The target is a protein from Didymodactylos carnosus with a cytosolic fatty-acid binding protein domain. The site combines a helical stretch, mixing hydrophobic and charged side chains, with neighboring strands and loops.

Target sequence: MASSRDSEVEKLKGTWDYIDGENFDDFMKELVEFNETRADGAEVKGTITFSNGRWVHKAVDKDGKVAMVERYIDEKGQQQVVMTCGKVTAKRWYKRV

The binder is an antibody Fv, starting from: VH: QVQLKQSGAELMKPGASVKISCKATGYTFTNYYMEWVKQRPGHGLEWIGEINPRRGRTNYNEKFKGKATLTADTSSNTAYMQLSSLTSEDSAVYYCAREEPDPDNPFQYGGLYFWGQGTSVTVSS VL: DIQLTQSPASLSASVGETVTITCRASGNEDLYIAWYQQKQGKSPQLLVYNIDSLADGVPSRFSGSGSGTQYSLKINSLQPEDFGNYYCQHYDFSSITFGGGTKLELK

Backbone model:
Amino acid sequence: MASSRDSEVEKLKGTWDYIDGENFDDFMKELVEFNETRADGAEVKGTITFSNGRWVHKAVDKDGKVAMVERYIDEKGQQQVVMTCGKVTAKRWYKRV
Amino acid sequence: QVQLKQSGAELMKPGASVKISCKATGYTFTNYYMEWVKQRPGHGLEWIGEINPRRGRTNYNEKFKGKATLTADTSSNTAYMQLSSLTSEDSAVYYCAREEPDPDNPFQYGGLYFWGQGTSVTVSS
Amino acid sequence: DIQLTQSPASLSASVGETVTITCRASGNEDLYIAWYQQKQGKSPQLLVYNIDSLADGVPSRFSGSGSGTQYSLKINSLQPEDFGNYYCQHYDFSSITFGGGTKLELK
Repeated sequence: MASSRDSEVEKLKGTWDYIDGENFDDFMKELVEFNETRADGAEVKGTITFSNGRWVHKAVDKDGKVAMVERYIDEKGQQQVVMTCGKVTAKRWYKRV
Repeated sequence: QVQLKQSGAELMKPGASVKISCKATGYTFTNYYMEWVKQRPGHGLEWIGEINPRRGRTNYNEKFKGKATLTADTSSNTAYMQLSSLTSEDSAVYYCAREEPDPDNPFQYGGLYFWGQGTSVTVSS
Repeated sequence: DIQLTQSPASLSASVGETVTITCRASGNEDLYIAWYQQKQGKSPQLLVYNIDSLADGVPSRFSGSGSGTQYSLKINSLQPEDFGNYYCQHYDFSSITFGGGTKLELK
């Protein structure tokens, strides 16, 4: 079933315990700068899509720099959160409880 | 461990200026906006403005333009708020608070989770 | 500027009761709403962000909801530590606005 009704998104819901992460501080450094360059301050939303088990929130500043958050469940059943801003990628991952 | 420690209470005369500090520890100071909030007795919470500590860029509530000046010193990891031309209306507790990213979507707002302990300013005649 | 009107301004309740505090906004777009608790003499503490997401460490008896112009904080089965003041907050990227507050007192 094609899940335009968020049935695959339902797999991302529930209670998740943080396992670990990497590069979040470098991502925050880039994100603060990205927020300074969003031109008018009005674009706090961006575009959210979901397909092939991946939830993606994407925003682009006036210079074409991309900030993106991607969430999916990996082959071990862990939720992966991949955060990208410009050339910097950070990750966090969680286990279902 | 994230902590925001504010300077001590101030007793001021009308017309004077005061500068309140908010020292940040336990995180990279330049990676987060710092917010400032006023609380007068009986008046609840009122947002004053914010500062990007790395760039020094500020955004103020219109009501506080000309009253409050926000600065940051990245060498000491300390944010400052100066209040000018003090009146009795400026008697309040002032808080600093760190803006949080939404844990589920870091480029969305996640509220103010970490707060300083507050600084009481009393303006007497 | 979005204005937030909280109701009630004050509320008396007993331990074990369920209470609801509301926050009405002057606009009618989907709003970012957060909720804070403040006990006397203490700094505010974040309870709910983005309408219905619980902040870290907040008990599940708290819940947020709402859309459009009306948002609510619900507290199921009140505990003694829940008495204090509650504030809603709107965020629109460039500004923050707080509601007037609701004082929750032990009956």

Binder residues carry HC (heavy chain) or LC (light chain), and unprefixed residues are the target's. Numbering is sequential along each chain. All structures and binding outcomes here are computed predictions, and none has been measured.

At the start, HC CDR1 meets Asp25 and Met28, HC CDR2 faces Glu33 and Glu36, and HC CDR3 reaches the strands around His57 and Val69. The baseline is the best design so far.

## Design 1: HC 101 and 105

HC Pro101, which rests on Met28, goes to Val, and HC Asn105, which hydrogen-bonds to His57, goes to Asp. The result is a better predicted binder and becomes the baseline. The valine stays on Met28, while the aspartate keeps the His57 bond and packs against it and Trp55. Nearby, HC Asp104 gains a hydrogen bond to Tyr94. A closer fit of the loop may be responsible, but neither mutation can be credited alone.

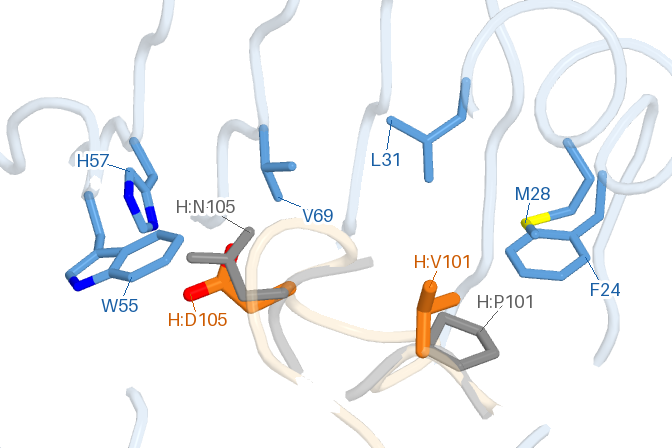
HC Pro101 to Val and HC Asn105 to Asp near Met28, Trp55 and His57, with old side chains gray, new ones orange and target residues blue. The close-ups each come from a single predicted structure, whose polar contacts are dashed; the text goes by what most predictions agree on, which may be fewer bonds.

## Design 2: HC 32 and 52

The mutations are HC Tyr32 to Gly, removing a ring that lies on Met28, and HC Asn52 to Pro, removing a hydrogen bond to Glu36. The predicted effect is strongly negative, and no reliable complex emerges. Lost contacts or altered backbone preferences at either position could be the cause.

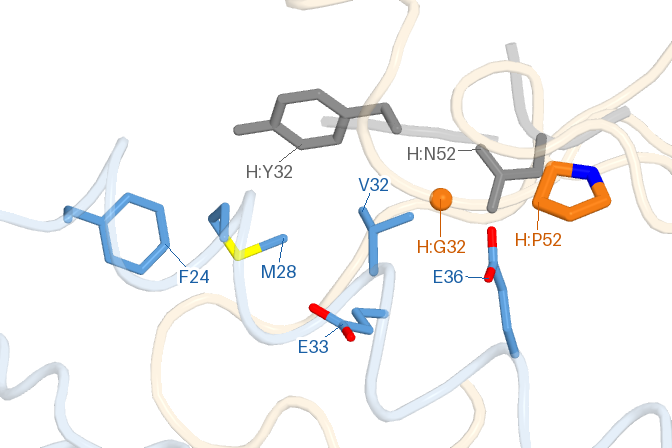
HC Tyr32 to Gly and HC Asn52 to Pro, with Met28 and Glu36.

## Design 3: HC 103

HC Pro103, which packs against Arg92, goes to Ile. This is a far poorer predicted binder, and its placement on the target is uncertain. The proline may help shape CDR3 in this baseline, though there are no dependable contacts to support that.

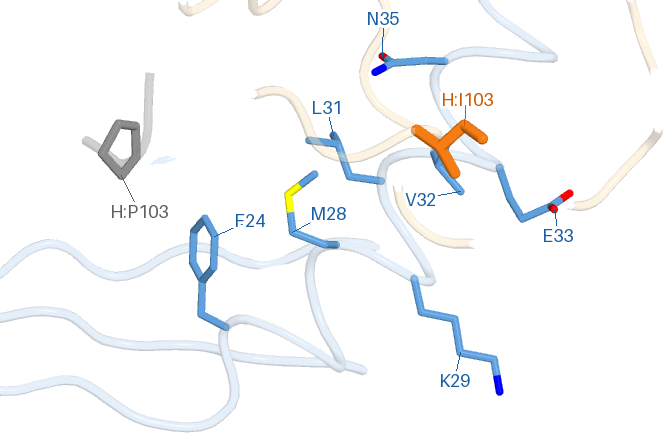
HC Pro103 to Ile, laid onto the earlier design's pose, with Phe24, Met28 and Leu31.

## Design 4: HC 32 and LC 30

HC Tyr32 to Lys replaces the ring on Met28, and LC Asp30 to Gln changes a residue that only grazes Lys45. The pair is computed to be highly unfavorable, with no trustworthy binding mode. Losing the aromatic ring is the common thread with design 2, but both designs carry a second mutation.

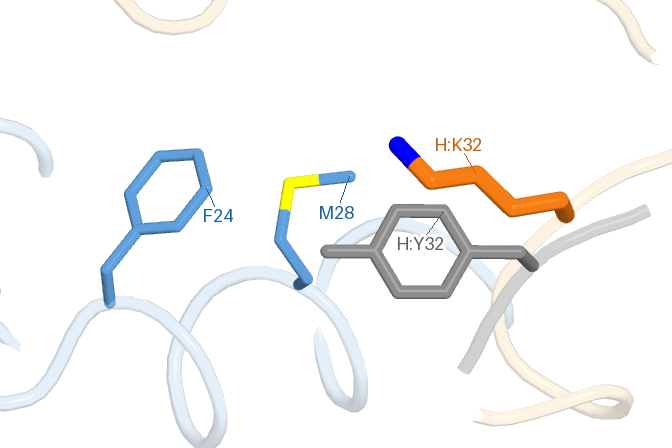
HC Tyr32 to Lys, with Phe24 and Met28.

## Design 5: HC 28

HC Thr28 to Ile removes a hydroxyl that bonds to Asp25. Predicted binding is about the same, and the baseline stays. The isoleucine leans on Asp25 instead, and HC Asn31 also loses its bond to that side chain, so these polar contacts appear dispensable.

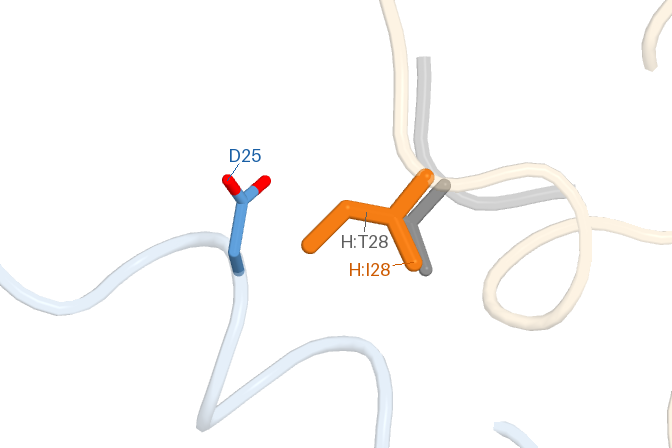
HC Thr28 to Ile beside Asp25.

## Design 6: HC 57

HC Arg57, which forms a salt bridge with Glu36 and bonds to its backbone, goes to Lys. The predicted effect is neutral, so the arginine is kept. Lysine merely packs against Glu36, suggesting that the salt bridge adds little.

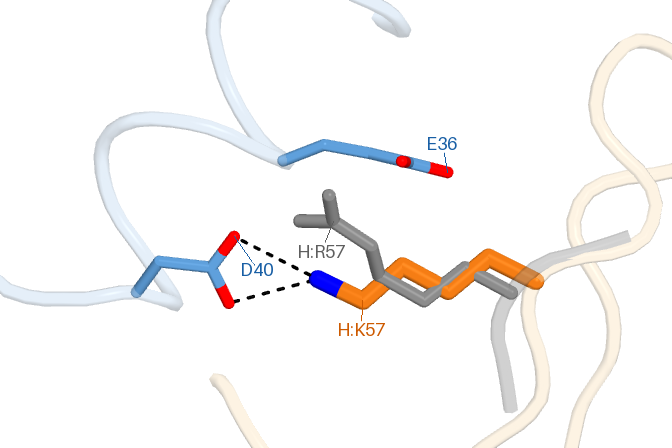
HC Arg57 to Lys, with Glu36 and Asp40.

## Design 7: HC 107

HC Phe107 to Ile alters the residue lying across His57, Ala59, Ala67, Met68 and Val69. The mutation is computed to be favorable and is carried forward. Isoleucine touches Leu31, His57, Ala67 and Val69, and elsewhere the backbone of HC Asp104 gains a bond to Arg71, while HC Tyr33 loses its bond to Glu36. A smaller aliphatic group may let the loop settle more comfortably on this largely nonpolar patch.

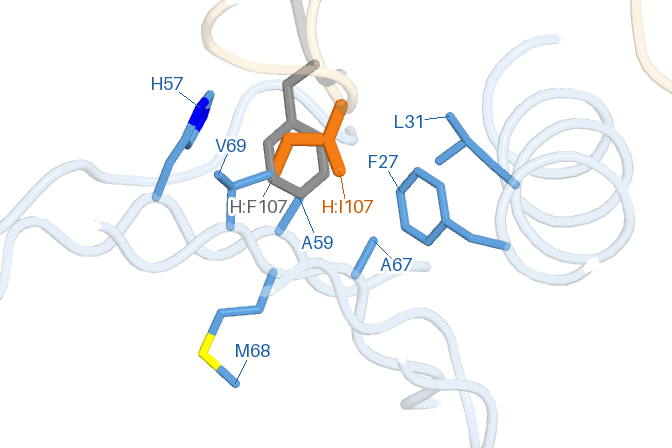
HC Phe107 to Ile among Leu31, His57, Ala67 and Val69.

## Design 8: HC 107 and LC 91

HC Ile107, on Leu31, His57, Ala67 and Val69, returns to Phe, together with LC Tyr91 to Arg at a position lacking any stable target contact. This makes a poorer predicted binder. The ring regains Ala59 and Met68, and the arginine finds no lasting partner. The loss agrees with design 7, although the LC mutation may contribute.

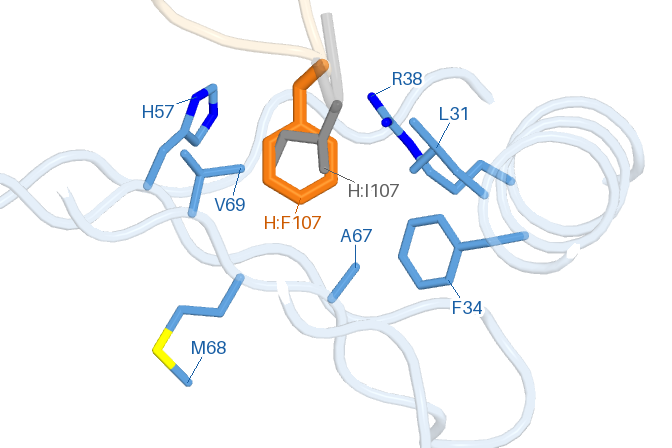
HC Ile107 to Phe, with Leu31, His57, Met68 and Val69.

## Design 9: HC 54

HC Arg54 to Glu reverses the charge of a residue that pairs with Glu33, lies along Lys29 and bonds to its backbone. The prediction hardly moves, and the baseline stands. The glutamate sits near the like-charged Glu33 without evident cost, perhaps because solvent screens the charges.

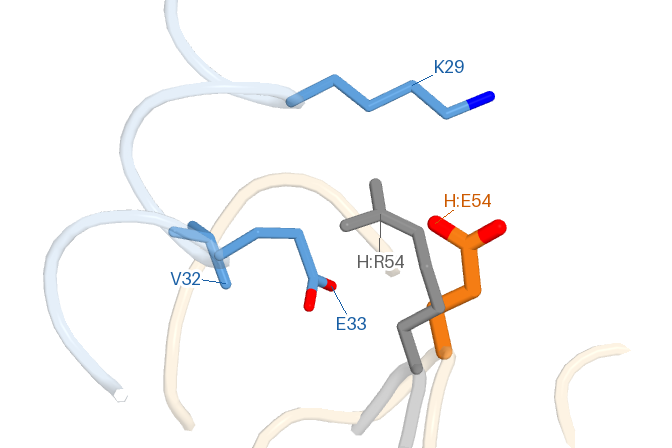
HC Arg54 to Glu near Lys29 and Glu33.

## Design 10: HC 107

HC Ile107 to Leu rearranges the side chain that meets Leu31, His57, Ala67 and Val69. The predicted effect is positive, giving a new baseline. Leucine leaves Leu31 but adds Lys58 and Met68, and its backbone hydrogen-bonds to Arg38. The HC Tyr33 bond to Glu36 also returns. Since the two residues are isomers, shape is the likely explanation: branching farther from the backbone seems to suit the strand surface.

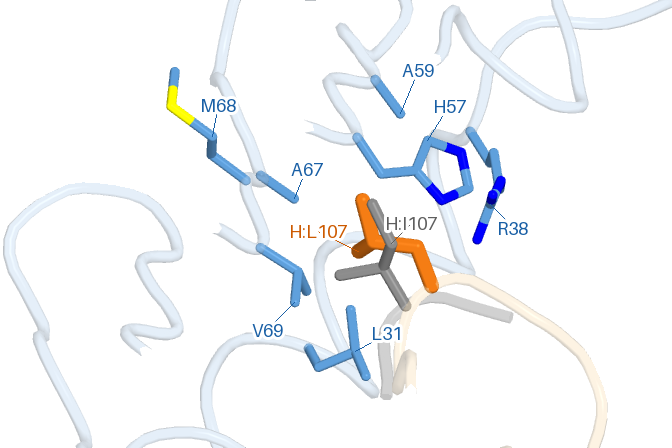
HC Ile107 to Leu, with Arg38, His57, Ala67, Met68 and Val69.

## Design 11: HC 30 and LC 93

HC Thr30, which just brushes Val32, goes to Val, and LC Phe93, which lies on Arg38 and Val44, goes to Arg. Together they are computed to be unfavorable. The valine remains marginal. The arginine keeps the packing and bonds to the Asn35 backbone, but brings positive charge close to Arg38. Repulsion is a plausible cause, though it is not isolated here.

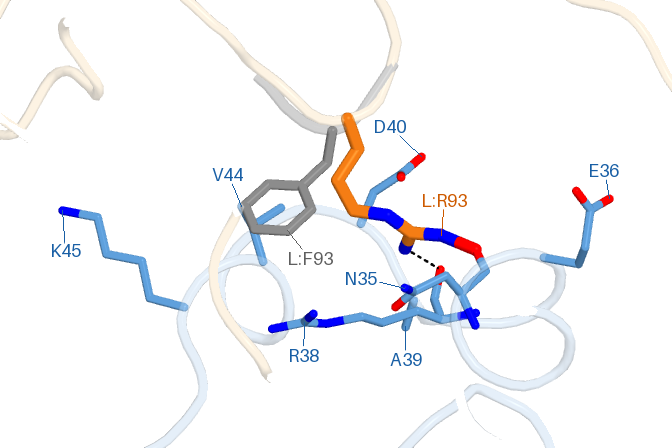
LC Phe93 to Arg, with Asn35, Arg38 and Val44.

## Design 12: HC 55

HC Arg55, a salt-bridge partner of Glu33, goes to Lys. The design is neither a better nor a poorer predicted binder, and is not adopted. Lysine only rests against Glu33, while HC Arg57 picks up the bridge and may compensate.

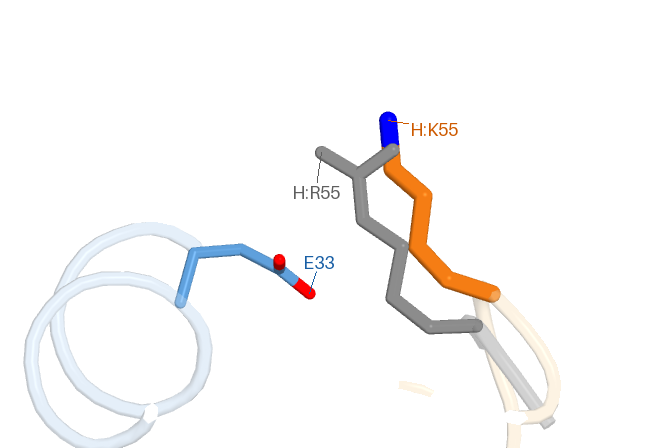
HC Arg55 to Lys beside Glu33.

## Design 13: HC 32

HC Tyr32 to Trp enlarges the ring on Met28. There is no appreciable predicted effect, and tyrosine stays. Tryptophan keeps Met28 and also reaches Phe24, so covering the methionine may be all that is needed here.

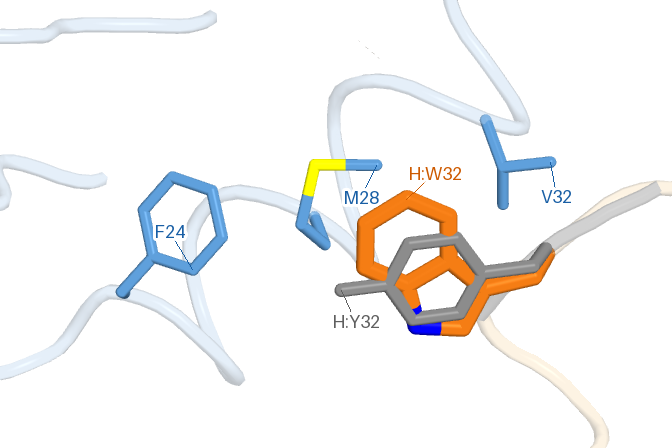
HC Tyr32 to Trp, with Phe24 and Met28.

## Design 14: HC 106

HC Pro106, nestled against Phe27, Val69 and Met83, goes to Ile. The outcome is a much poorer predicted binder. Isoleucine touches the same residues, so its contacts do not explain the drop. HC Val101 loses Met28, however, hinting that the proline holds the loop in shape.

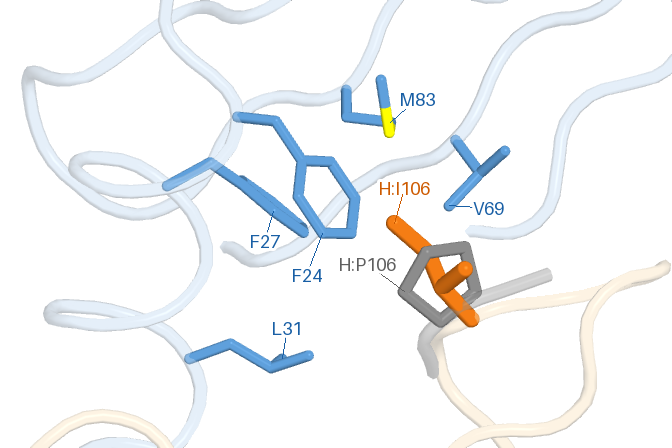
HC Pro106 to Ile among Phe27, Val69 and Met83.

## Design 15: HC 52 and 107

HC Asn52 to Asp changes a hydrogen-bond partner of Glu36, and HC Leu107 to Arg changes the residue on His57, Lys58, Ala67, Met68 and Val69. The predicted effect is severely negative, leaving no credible pose. An acid facing Glu36 and a charge on the nonpolar patch could each be to blame.

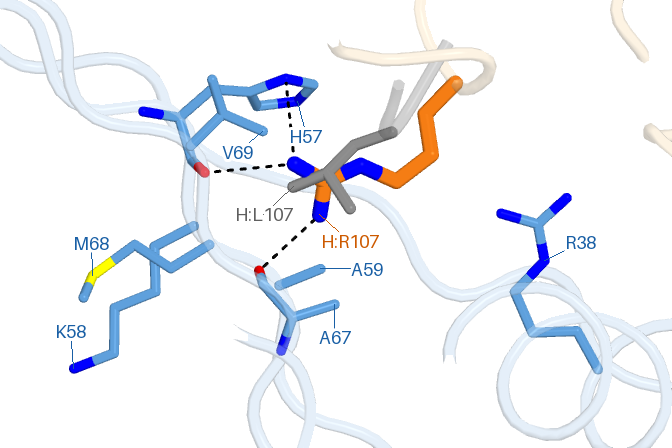
HC Leu107 to Arg, with His57, Ala67, Met68 and Val69.

## Design 16: HC 55

HC Arg55 to Leu removes the charge paired with Glu33. Computed binding is essentially unchanged, as is the baseline. Leucine packs on Glu36 instead. Taken with design 12, this suggests the position needs no charge.

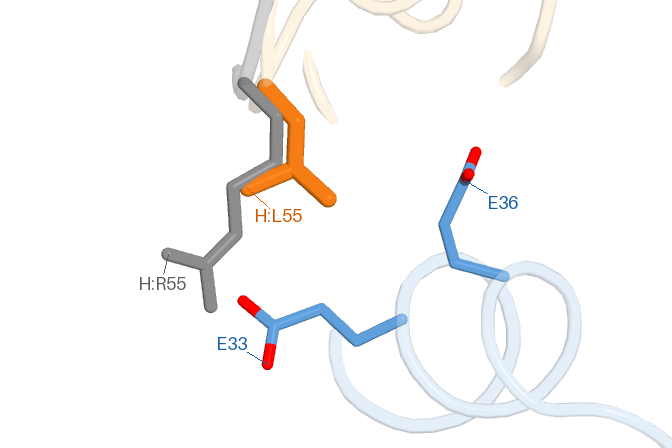
HC Arg55 to Leu, with Glu33 and Glu36.

## Design 17: HC 105

HC Asp105, which packs on Trp55 and His57 and hydrogen-bonds to the latter, goes to Thr. This is computed to be unfavorable. Threonine preserves the packing but not the bond. Both Asn and Asp make that bond, so an acceptor with their reach probably matters.

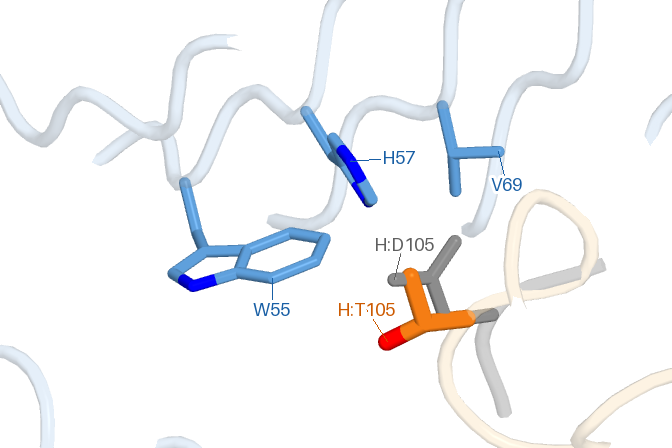
HC Asp105 to Thr beside Trp55 and His57.

## Design 18: HC 54 and 103

HC Arg54, in contact with Lys29 and Glu33, goes to Tyr, and HC Pro103, now only skimming Arg92 and Tyr94, goes to Ile. The predicted effect is negligible, and the baseline holds. Tyrosine lies on Lys29, and isoleucine packs against Phe24 and Arg92. The same HC 103 mutation was very costly in design 3, so its effect apparently depends on context, whether HC Leu107 or the accompanying tyrosine.

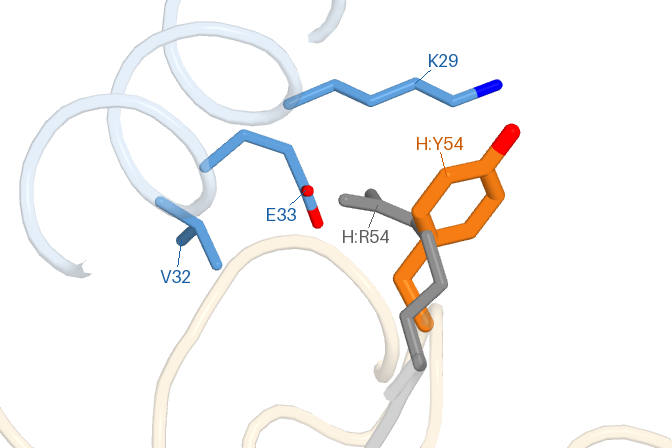
HC Arg54 to Tyr, with Lys29, Val32 and Glu33.

## The final design

The best overall is design 10, a far better predicted binder than the start, with a confidently modelled interface. It carries HC Pro101 to Val, HC Asn105 to Asp and HC Phe107 to Leu, all in CDR3.

Final sequence: VH: QVQLKQSGAELMKPGASVKISCKATGYTFTNYYMEWVKQRPGHGLEWIGEINPRRGRTNYNEKFKGKATLTADTSSNTAYMQLSSLTSEDSAVYYCAREEVDPDDPLQYGGLYFWGQGTSVTVSS VL: DIQLTQSPASLSASVGETVTITCRASGNEDLYIAWYQQKQGKSPQLLVYNIDSLADGVPSRFSGSGSGTQYSLKINSLQPEDFGNYYCQHYDFSSITFGGGTKLELK

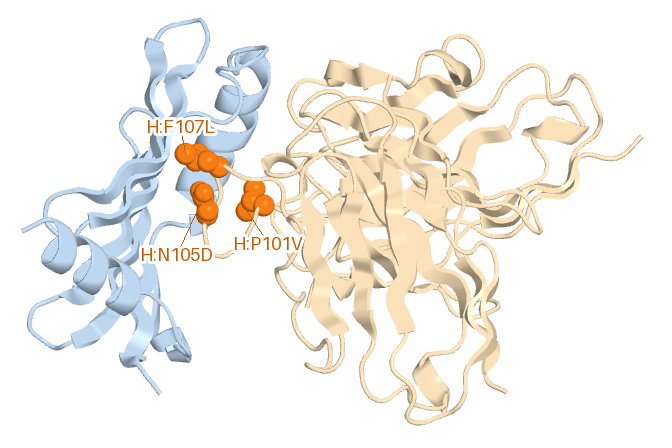
The final complex, with the target pale blue, the binder pale orange and the side chains that differ from the start as orange spheres.

## What this target wants

The predictions favor an interface carried by HC CDR3. At HC 107 they prefer an aliphatic side chain on the patch around Ala67 and Val69, with Leu ahead of Ile and Ile ahead of Phe. They favor proline at HC 106, against Phe27, Val69 and Met83, and a hydrogen-bond acceptor for His57 at HC 105, where Asp is best supported alongside HC Val101.

Around that core, the predictions support an aromatic at HC 32 over Met28 and, from paired mutations only, keeping HC Asn52 and LC Phe93. HC 28, 54, 55 and 57 tolerate the substitutions tried, despite their hydrogen bonds and salt bridges.

The changes to avoid are replacing HC Pro106 with Ile and losing the His57 bond. Less certainly, the predictions also argue against charge at HC 107, a positive residue beside Arg38, and replacing HC Pro103 without checking its context.